The target is an SMI1 / KNR4 family protein from Rubripirellula obstinata.

Target sequence: MVDRNSIRNLPAPQVLVDLIAANRWRHPGDDTLRKVVPMIRYPLRFLPSLEEMAFESATSIADDPKYSKLFREYRSSITTDTRDLPWLNMDRAFFVATNKVPGDDLAIALDYRTSATNPRVVASEWTDDGVLWCPVAATFTEFVDLIDL

Starting binder sequence: SKITPEEFREKAEKVLEKLISEIEDPDFKELVEQAADVILNPENIAALTSSPAIYAKFLSALETLLIKVQRNPEWKEKYEPYLKELLDLLEAVR

A model of the two together, with the target as the first chain:
Amino acid sequence: MVDRNSIRNLPAPQVLVDLIAANRWRHPGDDTLRKVVPMIRYPLRFLPSLEEMAFESATSIADDPKYSKLFREYRSSITTDTRDLPWLNMDRAFFVATNKVPGDDLAIALDYRTSATNPRVVASEWTDDGVLWCPVAATFTEFVDLIDL
Amino acid sequence: SKITPEEFREKAEKVLEKLISEIEDPDFKELVEQAADVILNPENIAALTSSPAIYAKFLSALETLLIKVQRNPEWKEKYEPYLKELLDLLEAVR
């Protein structure tokens, strides 16, 4: 069986898979989410499936070779594992939530640079100089607890 | 570099107007109109070449539309060319 629980060759955390299967991976409300992720502009949309997460993550990073380099410049994206936050290696990450308003260009992402199986959670903050990727939770399981899922 | 922000605005406006006129789905039409509000905003146009954040906002607005279009084969055929033209204009103004 091809691993359908993998996104861009990154294994989805089992907690996420289980939450999606139980129909519990849902936006917890702006008030709850803002307490945990205060640096990001609202409203956000939780991506409802692994397929959606894969699709949204691919189009932000590599869907069009002509424009993906431009996105990397403006998104503090790197192609190496060794540079830490506020940079993010988009090849070792995928999005679980994105902006609802076109042009806000915001995401909550799982960053696999810290762990192959229980990635940390980061979120993008726009500044006048570009995007800073900020820590939200040391692991995805911690993030789930913080947002009461 | 190749065009000015005002040349971008004039050309982008024409492309967006034509695209909007061809959209049948009301939810997608509204989404494109929201993106057009961002892209054609005079304050954003004025900052287009001096603010990396504004340039990225335009790019992100177009990417939001591209995501929706690419998941629907009919929409991809009908609308993707307009979005690619807008992306080419955005690169030309950089």

None of the binders described here has been made or tested, and all structures and effects on binding are computed predictions.

## Round 1: A35P

The mutation A35P is predicted to bind worse than the starting design. A35, in the binder's second helix, only grazes target P102, and with proline the binder can no longer be placed confidently on the target. Proline lacks the amide hydrogen needed for helical hydrogen bonding, so it probably distorts the helix.

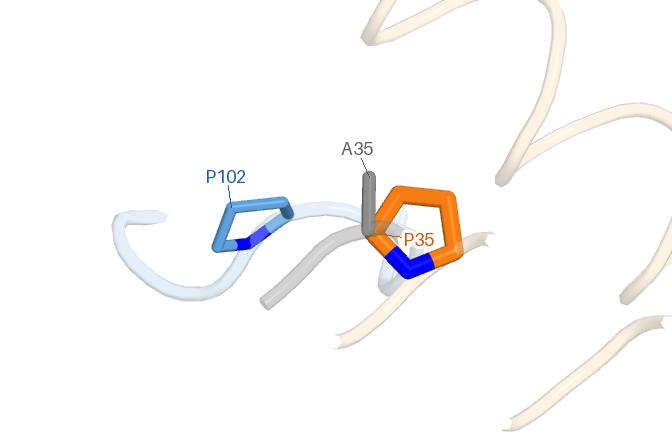
A35P beside target P102, with the old side chain in gray, the new one in orange and the target in blue. Throughout, dashed lines are the polar contacts of just the one model drawn; the discussion ignores those that don't recur across predictions.

## Round 2: E63P

With E63P, predicted affinity is lower. E63, in the binder's fourth helix, rests against target T59, S60 and F71, close to the like charge of D105. Proline removes that charge but again leaves the position of the binder uncertain, probably by disrupting the helix that carries most of the interface.

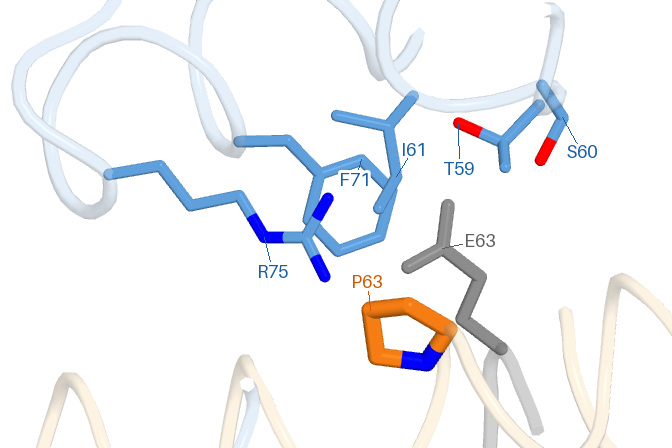
E63P with target T59, S60, F71 and R75.

## Round 3: I67K/Q70E

I67K/Q70E improves predicted binding. Further along helix 4, I67 lies against target F55, E56 and T59. Lysine still packs against F55 and E56 and adds a salt bridge to E56, suiting a site that is both hydrophobic and acidic. Position 70 exchanges a hydrogen bond to target D63 for contact with F55, while binder K84 leaves target D64 for Y67.

The new salt bridge is a plausible cause, but the effects of the two mutations cannot be separated. Both are carried into the new parent.

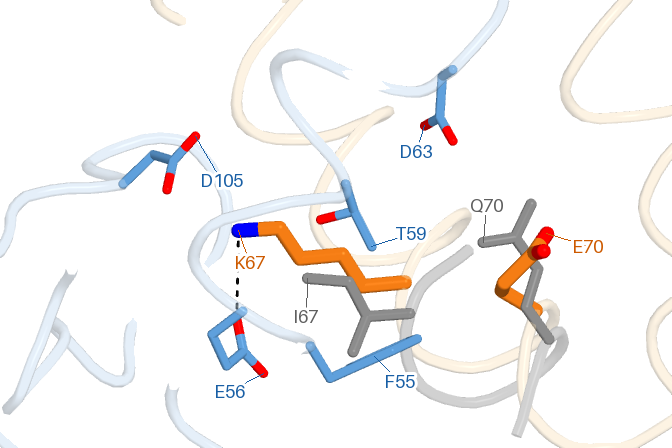
I67K/Q70E with target F55, E56, T59 and D63.

## Round 4: L87D

L87D is predicted to bind worse than the parent. L87, in helix 5, packs against target Y67. Aspartate forms a salt bridge with target K66 instead, but the binder shifts, and its L59 and E70 lose contact with target Y74 and F55, respectively. An ion pair seems a poor substitute for hydrophobic packing here.

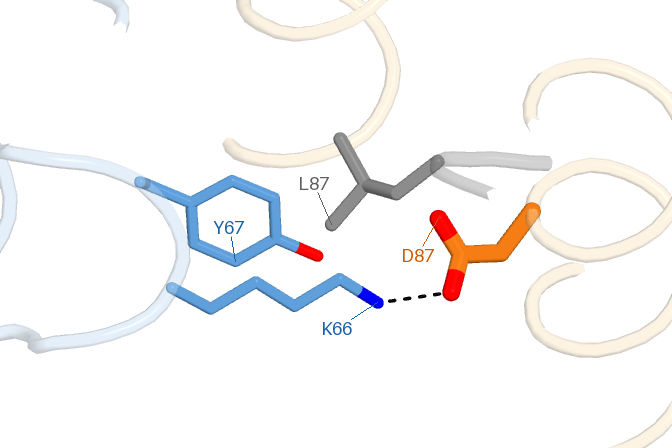
L87D with target K66 and Y67.

## Round 5: P52I/K57N

Predicted binding is reduced by P52I/K57N, both in helix 4. Isoleucine reaches target D129, where proline has no consistent contact. Asparagine preserves the packing of K57 against target G103 and W126 but gives up its salt bridge to D104. That loss may outweigh relief from the nearby positive charge of target R41, although P52I could also be responsible.

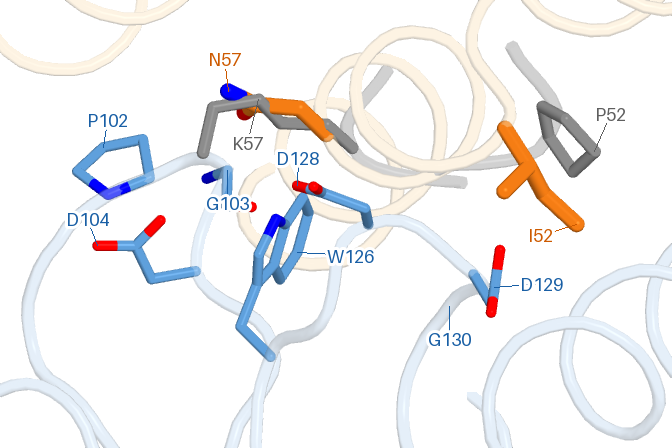
P52I/K57N with target G103, D104, W126 and D129.

## Round 6: T64F

T64F raises predicted affinity. From helix 4, threonine touches only P102 of a target loop, whereas phenylalanine spreads across K100, V101 and P102. The broad ring probably buries more nonpolar surface, enough to offset the loss of contact between binder K84 and target Y67. This variant becomes the parent.

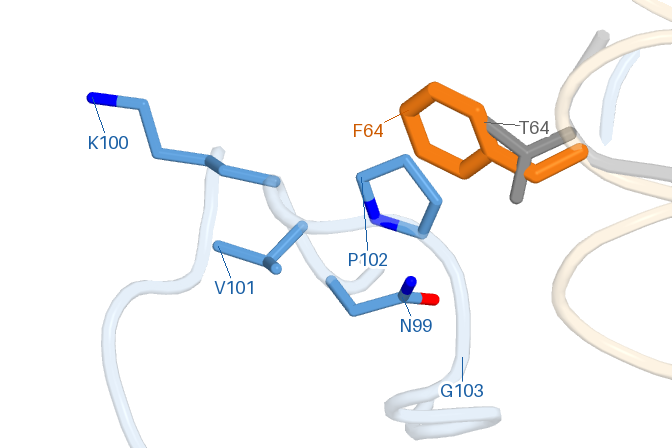
T64F with target K100, V101 and P102.

## Round 7: A61V

The A61V variant is predicted to bind worse. A61, about a turn from binder F64, sits against target P102, while valine contacts G103 instead. Binder L31 and Q34 both lose P102, and F64 loses target K100. The branched side chain appears too bulky for this spot, pushing the loop away from its other partners.

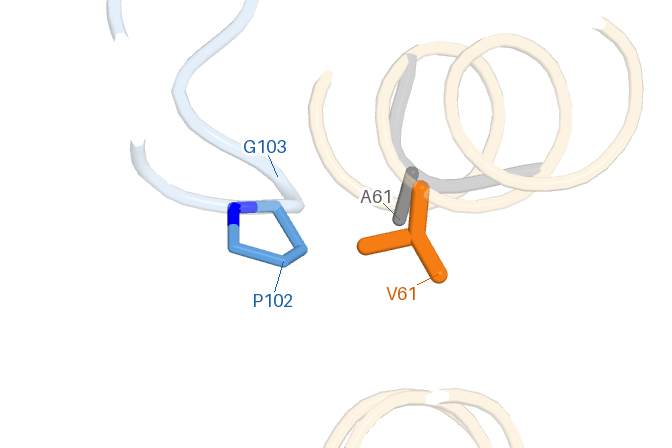
A61V with target P102 and G103.

## Round 8: S60K

Predicted affinity falls with S60K. The binder's S60, in helix 4, fits against target G103 and D105. Lysine keeps only the D105 contact and forms no salt bridge despite the acidic neighbor. A nearby opposite charge seems to offer little where the space suits a small residue.

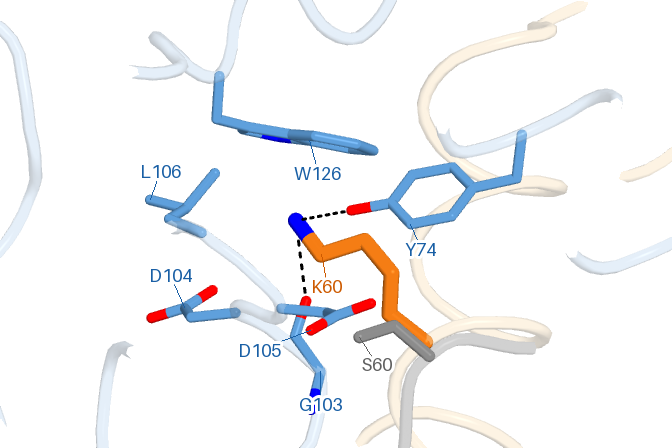
S60K with target G103, D104 and D105.

## Round 9: V69I

V69I is predicted to bind better and becomes the parent. Neither side chain at this helix 4 position makes consistent contact with the target, so direct contacts do not explain the gain. Binder K67 is no longer close to the like charge of target R75, which may reflect a subtle change in how the helix sits.

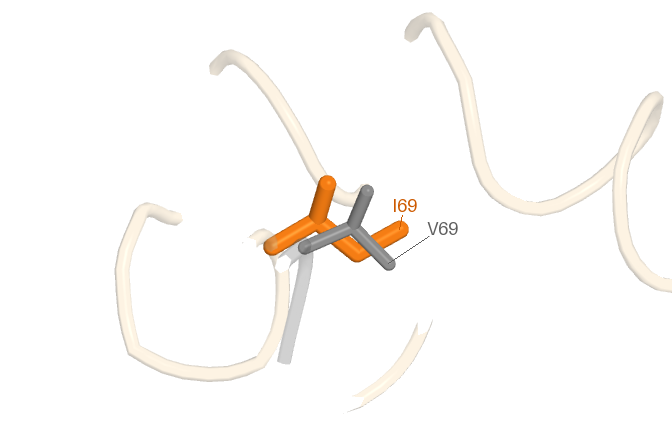
V69I, with no target residue near enough to be drawn.

## Round 10: K84M

K84M leaves predicted binding essentially unchanged. In this parent, K84 of helix 5 has no stable partner on the target, and methionine only brushes target Y67. So light a touch appears to add little, and lysine stays.

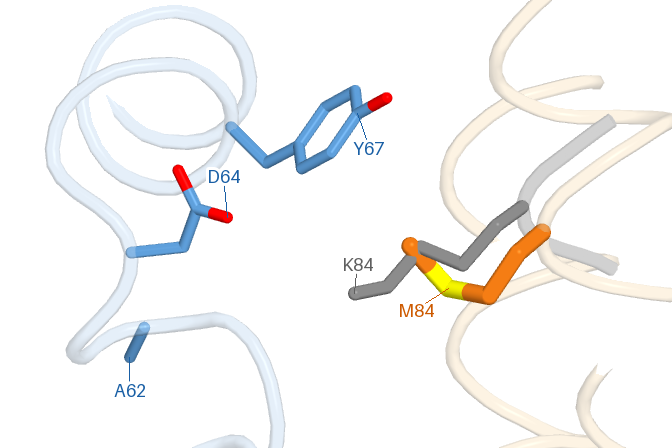
K84M with target A62, D64 and Y67.

## Round 11: E63D/K67H

For E63D/K67H, predicted affinity is lower. Aspartate retains the glutamate's packing on target F71 and its salt bridge to R75. Histidine keeps contact with target F55 and A58 and gains T59 and S60, including hydrogen bonds to S60, but loses the lysine's salt bridge to E56.

Histidine is mostly uncharged at neutral pH, and its added contacts may not make up for the missing charge. The shorter side chain at binder position 63 could also contribute.

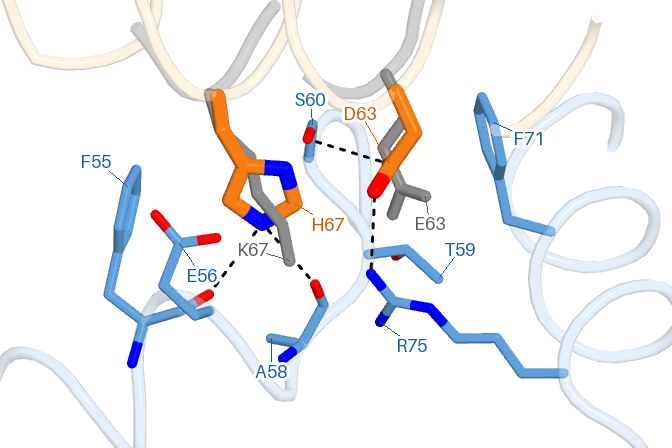
E63D/K67H with target F55, E56, S60, F71 and R75.

## Round 12: K57T/R71Y

K57T/R71Y reduces predicted binding. Threonine still touches target G103 but lacks the lysine's hydrogen bond to its backbone. In the loop after helix 4, tyrosine keeps the packing of R71 against target F55 but forfeits the salt bridges to E51 and E52. Each mutation removes polar interactions, and this round cannot apportion the cost.

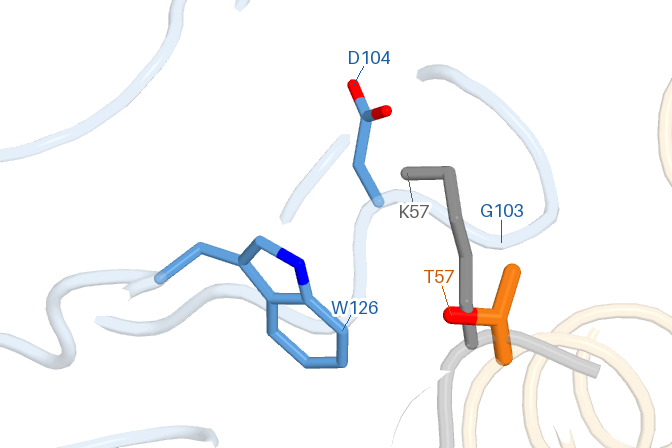
K57T with target G103, D104 and W126.

## Round 13: L87F

With L87F, predicted affinity is about the same. Phenylalanine keeps the leucine's contact with target Y67, reaches target I61 and forms a backbone hydrogen bond to Y67. Taken with L87D, this suggests that the position needs a hydrophobic side chain but gains little from a larger one. The parent keeps leucine.

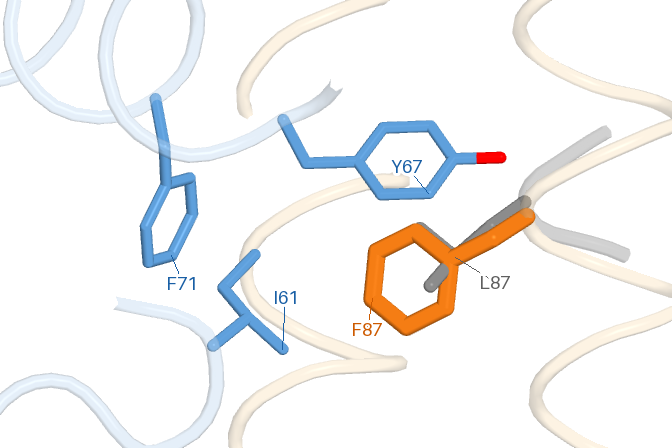
L87F with target I61, Y67 and F71.

## Round 14: R71Q

R71Q makes no clear difference to predicted binding and is not carried forward. Glutamine still lies against target F55, although the salt bridges to E51 and E52 are gone. These ion pairs therefore seem dispensable. This points toward K57T as the cost in round 12, though tyrosine may have drawbacks that glutamine does not.

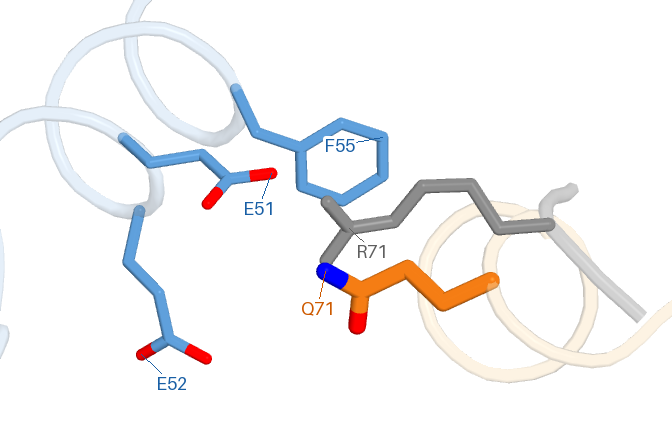
R71Q with target E51, E52 and F55.

## Round 15: K67Q/R71V

K67Q/R71V is predicted to bind far worse. Q67 touches only target T59, having lost the lysine's packing on F55, backbone hydrogen bonds to E56 and A58, and salt bridge to E56. V71 keeps target F55 but cannot pair with E51 or E52.

Since R71Q is tolerated, K67Q is the likelier cause. Valine may carry its own penalty, however, as may removing both positive charges from beside this acidic target helix.

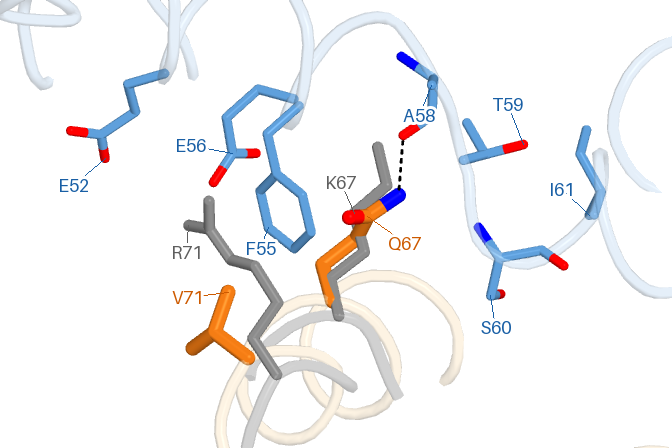
K67Q/R71V with target E52, F55, E56, A58 and T59.

## Round 16: K67R

Predicted binding is improved by K67R. Arginine retains the F55 packing and the E56 salt bridge on the target. In place of the lysine's backbone hydrogen bonds, it packs against target T59 and hydrogen bonds to target S60. Its longer side chain and broad guanidinium group probably let it reach these residues, as histidine does, while keeping the positive charge. This variant is the new parent.

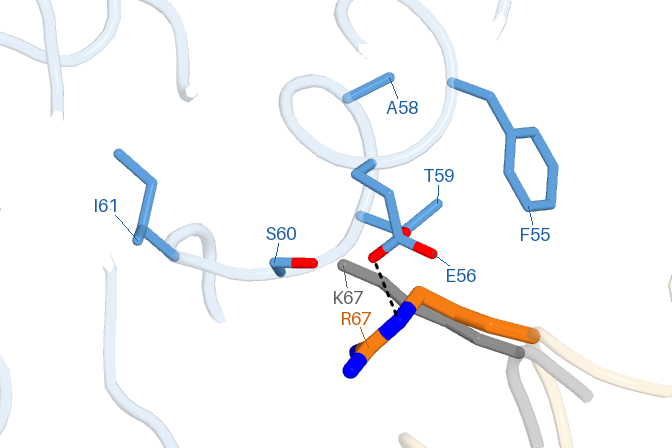
K67R with target F55, E56, T59 and S60.

## Round 17: K84M

On the parent carrying R67, K84M is predicted to bind worse. Here lysine grazes target Y67 and methionine has no consistent contact, while binder E91 gains contact with target K66. These small changes do not clearly explain the result. The same mutation is neutral in round 10, so its effect may depend on the surrounding sequence.

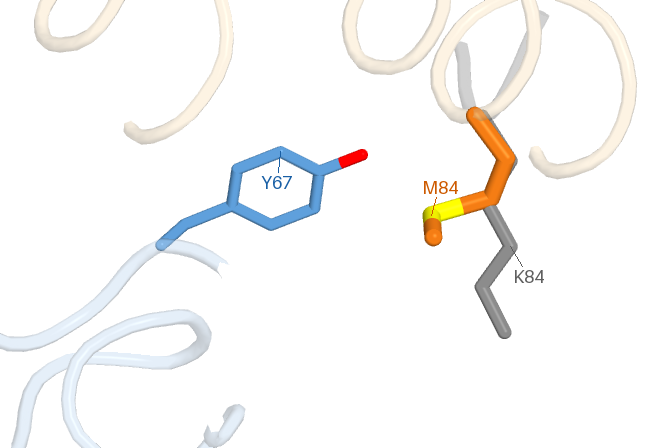
K84M with target Y67.

## Round 18: F64R

Predicted affinity is much lower with F64R. Arginine hydrogen bonds to the backbone of target N99 and still touches P102, but loses the ring's packing on K100 and V101. Binder K57 also loses its hydrogen bond to target G103, and binder S60 its contact with target D105. As with threonine, poorer coverage of the loop is the likely weakness, and a positive charge near target K100 may add to it.

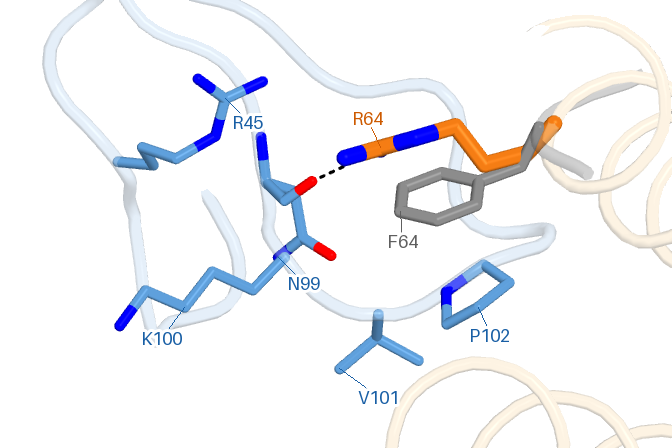
F64R with target N99, K100, V101 and P102.

## What the target wants from a binder

The best design is the parent from round 16, which differs from the start by T64F/I67R/V69I/Q70E. It is predicted to bind far better than the starting design, and its interface is modelled with confidence.

Final binder sequence: SKITPEEFREKAEKVLEKLISEIEDPDFKELVEQAADVILNPENIAALTSSPAIYAKFLSALEFLLRKIERNPEWKEKYEPYLKELLDLLEAVR

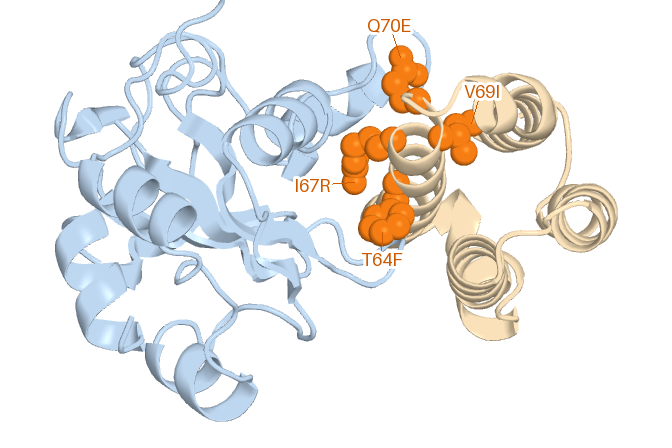
The final complex, with the target in pale blue, the binder in pale orange and the side chains that differ from the start as orange spheres.

The predictions favor a binder whose fourth helix engages both the target's K100–D105 loop and its acidic helix around F55. At the loop, they favor a broad hydrophobic ring at binder position 64, with small residues at 60 and 61 and with helix 2 closing against target P102. Binder K57, which reaches target G103 and D104, seems worth keeping, although it is replaced only in double mutants.

At the acidic helix, they favor a long, positively charged side chain at binder position 67, preferably arginine, which can pack on target F55 while pairing with E56. Binder E70 and R71 also touch F55, but the charge at 71 appears optional, and the benefit of E70 is never isolated. Elsewhere, binder E63 pairs with target R75, position 87 suits a hydrophobic residue against target Y67, and isoleucine is preferred at 69 without touching the target.

The predictions argue against proline at helical binder positions 35 and 63, extra bulk at 60 or 61, a neutral residue at 67, and exchanging the hydrophobic packing at 64 or 87 for a charged side chain.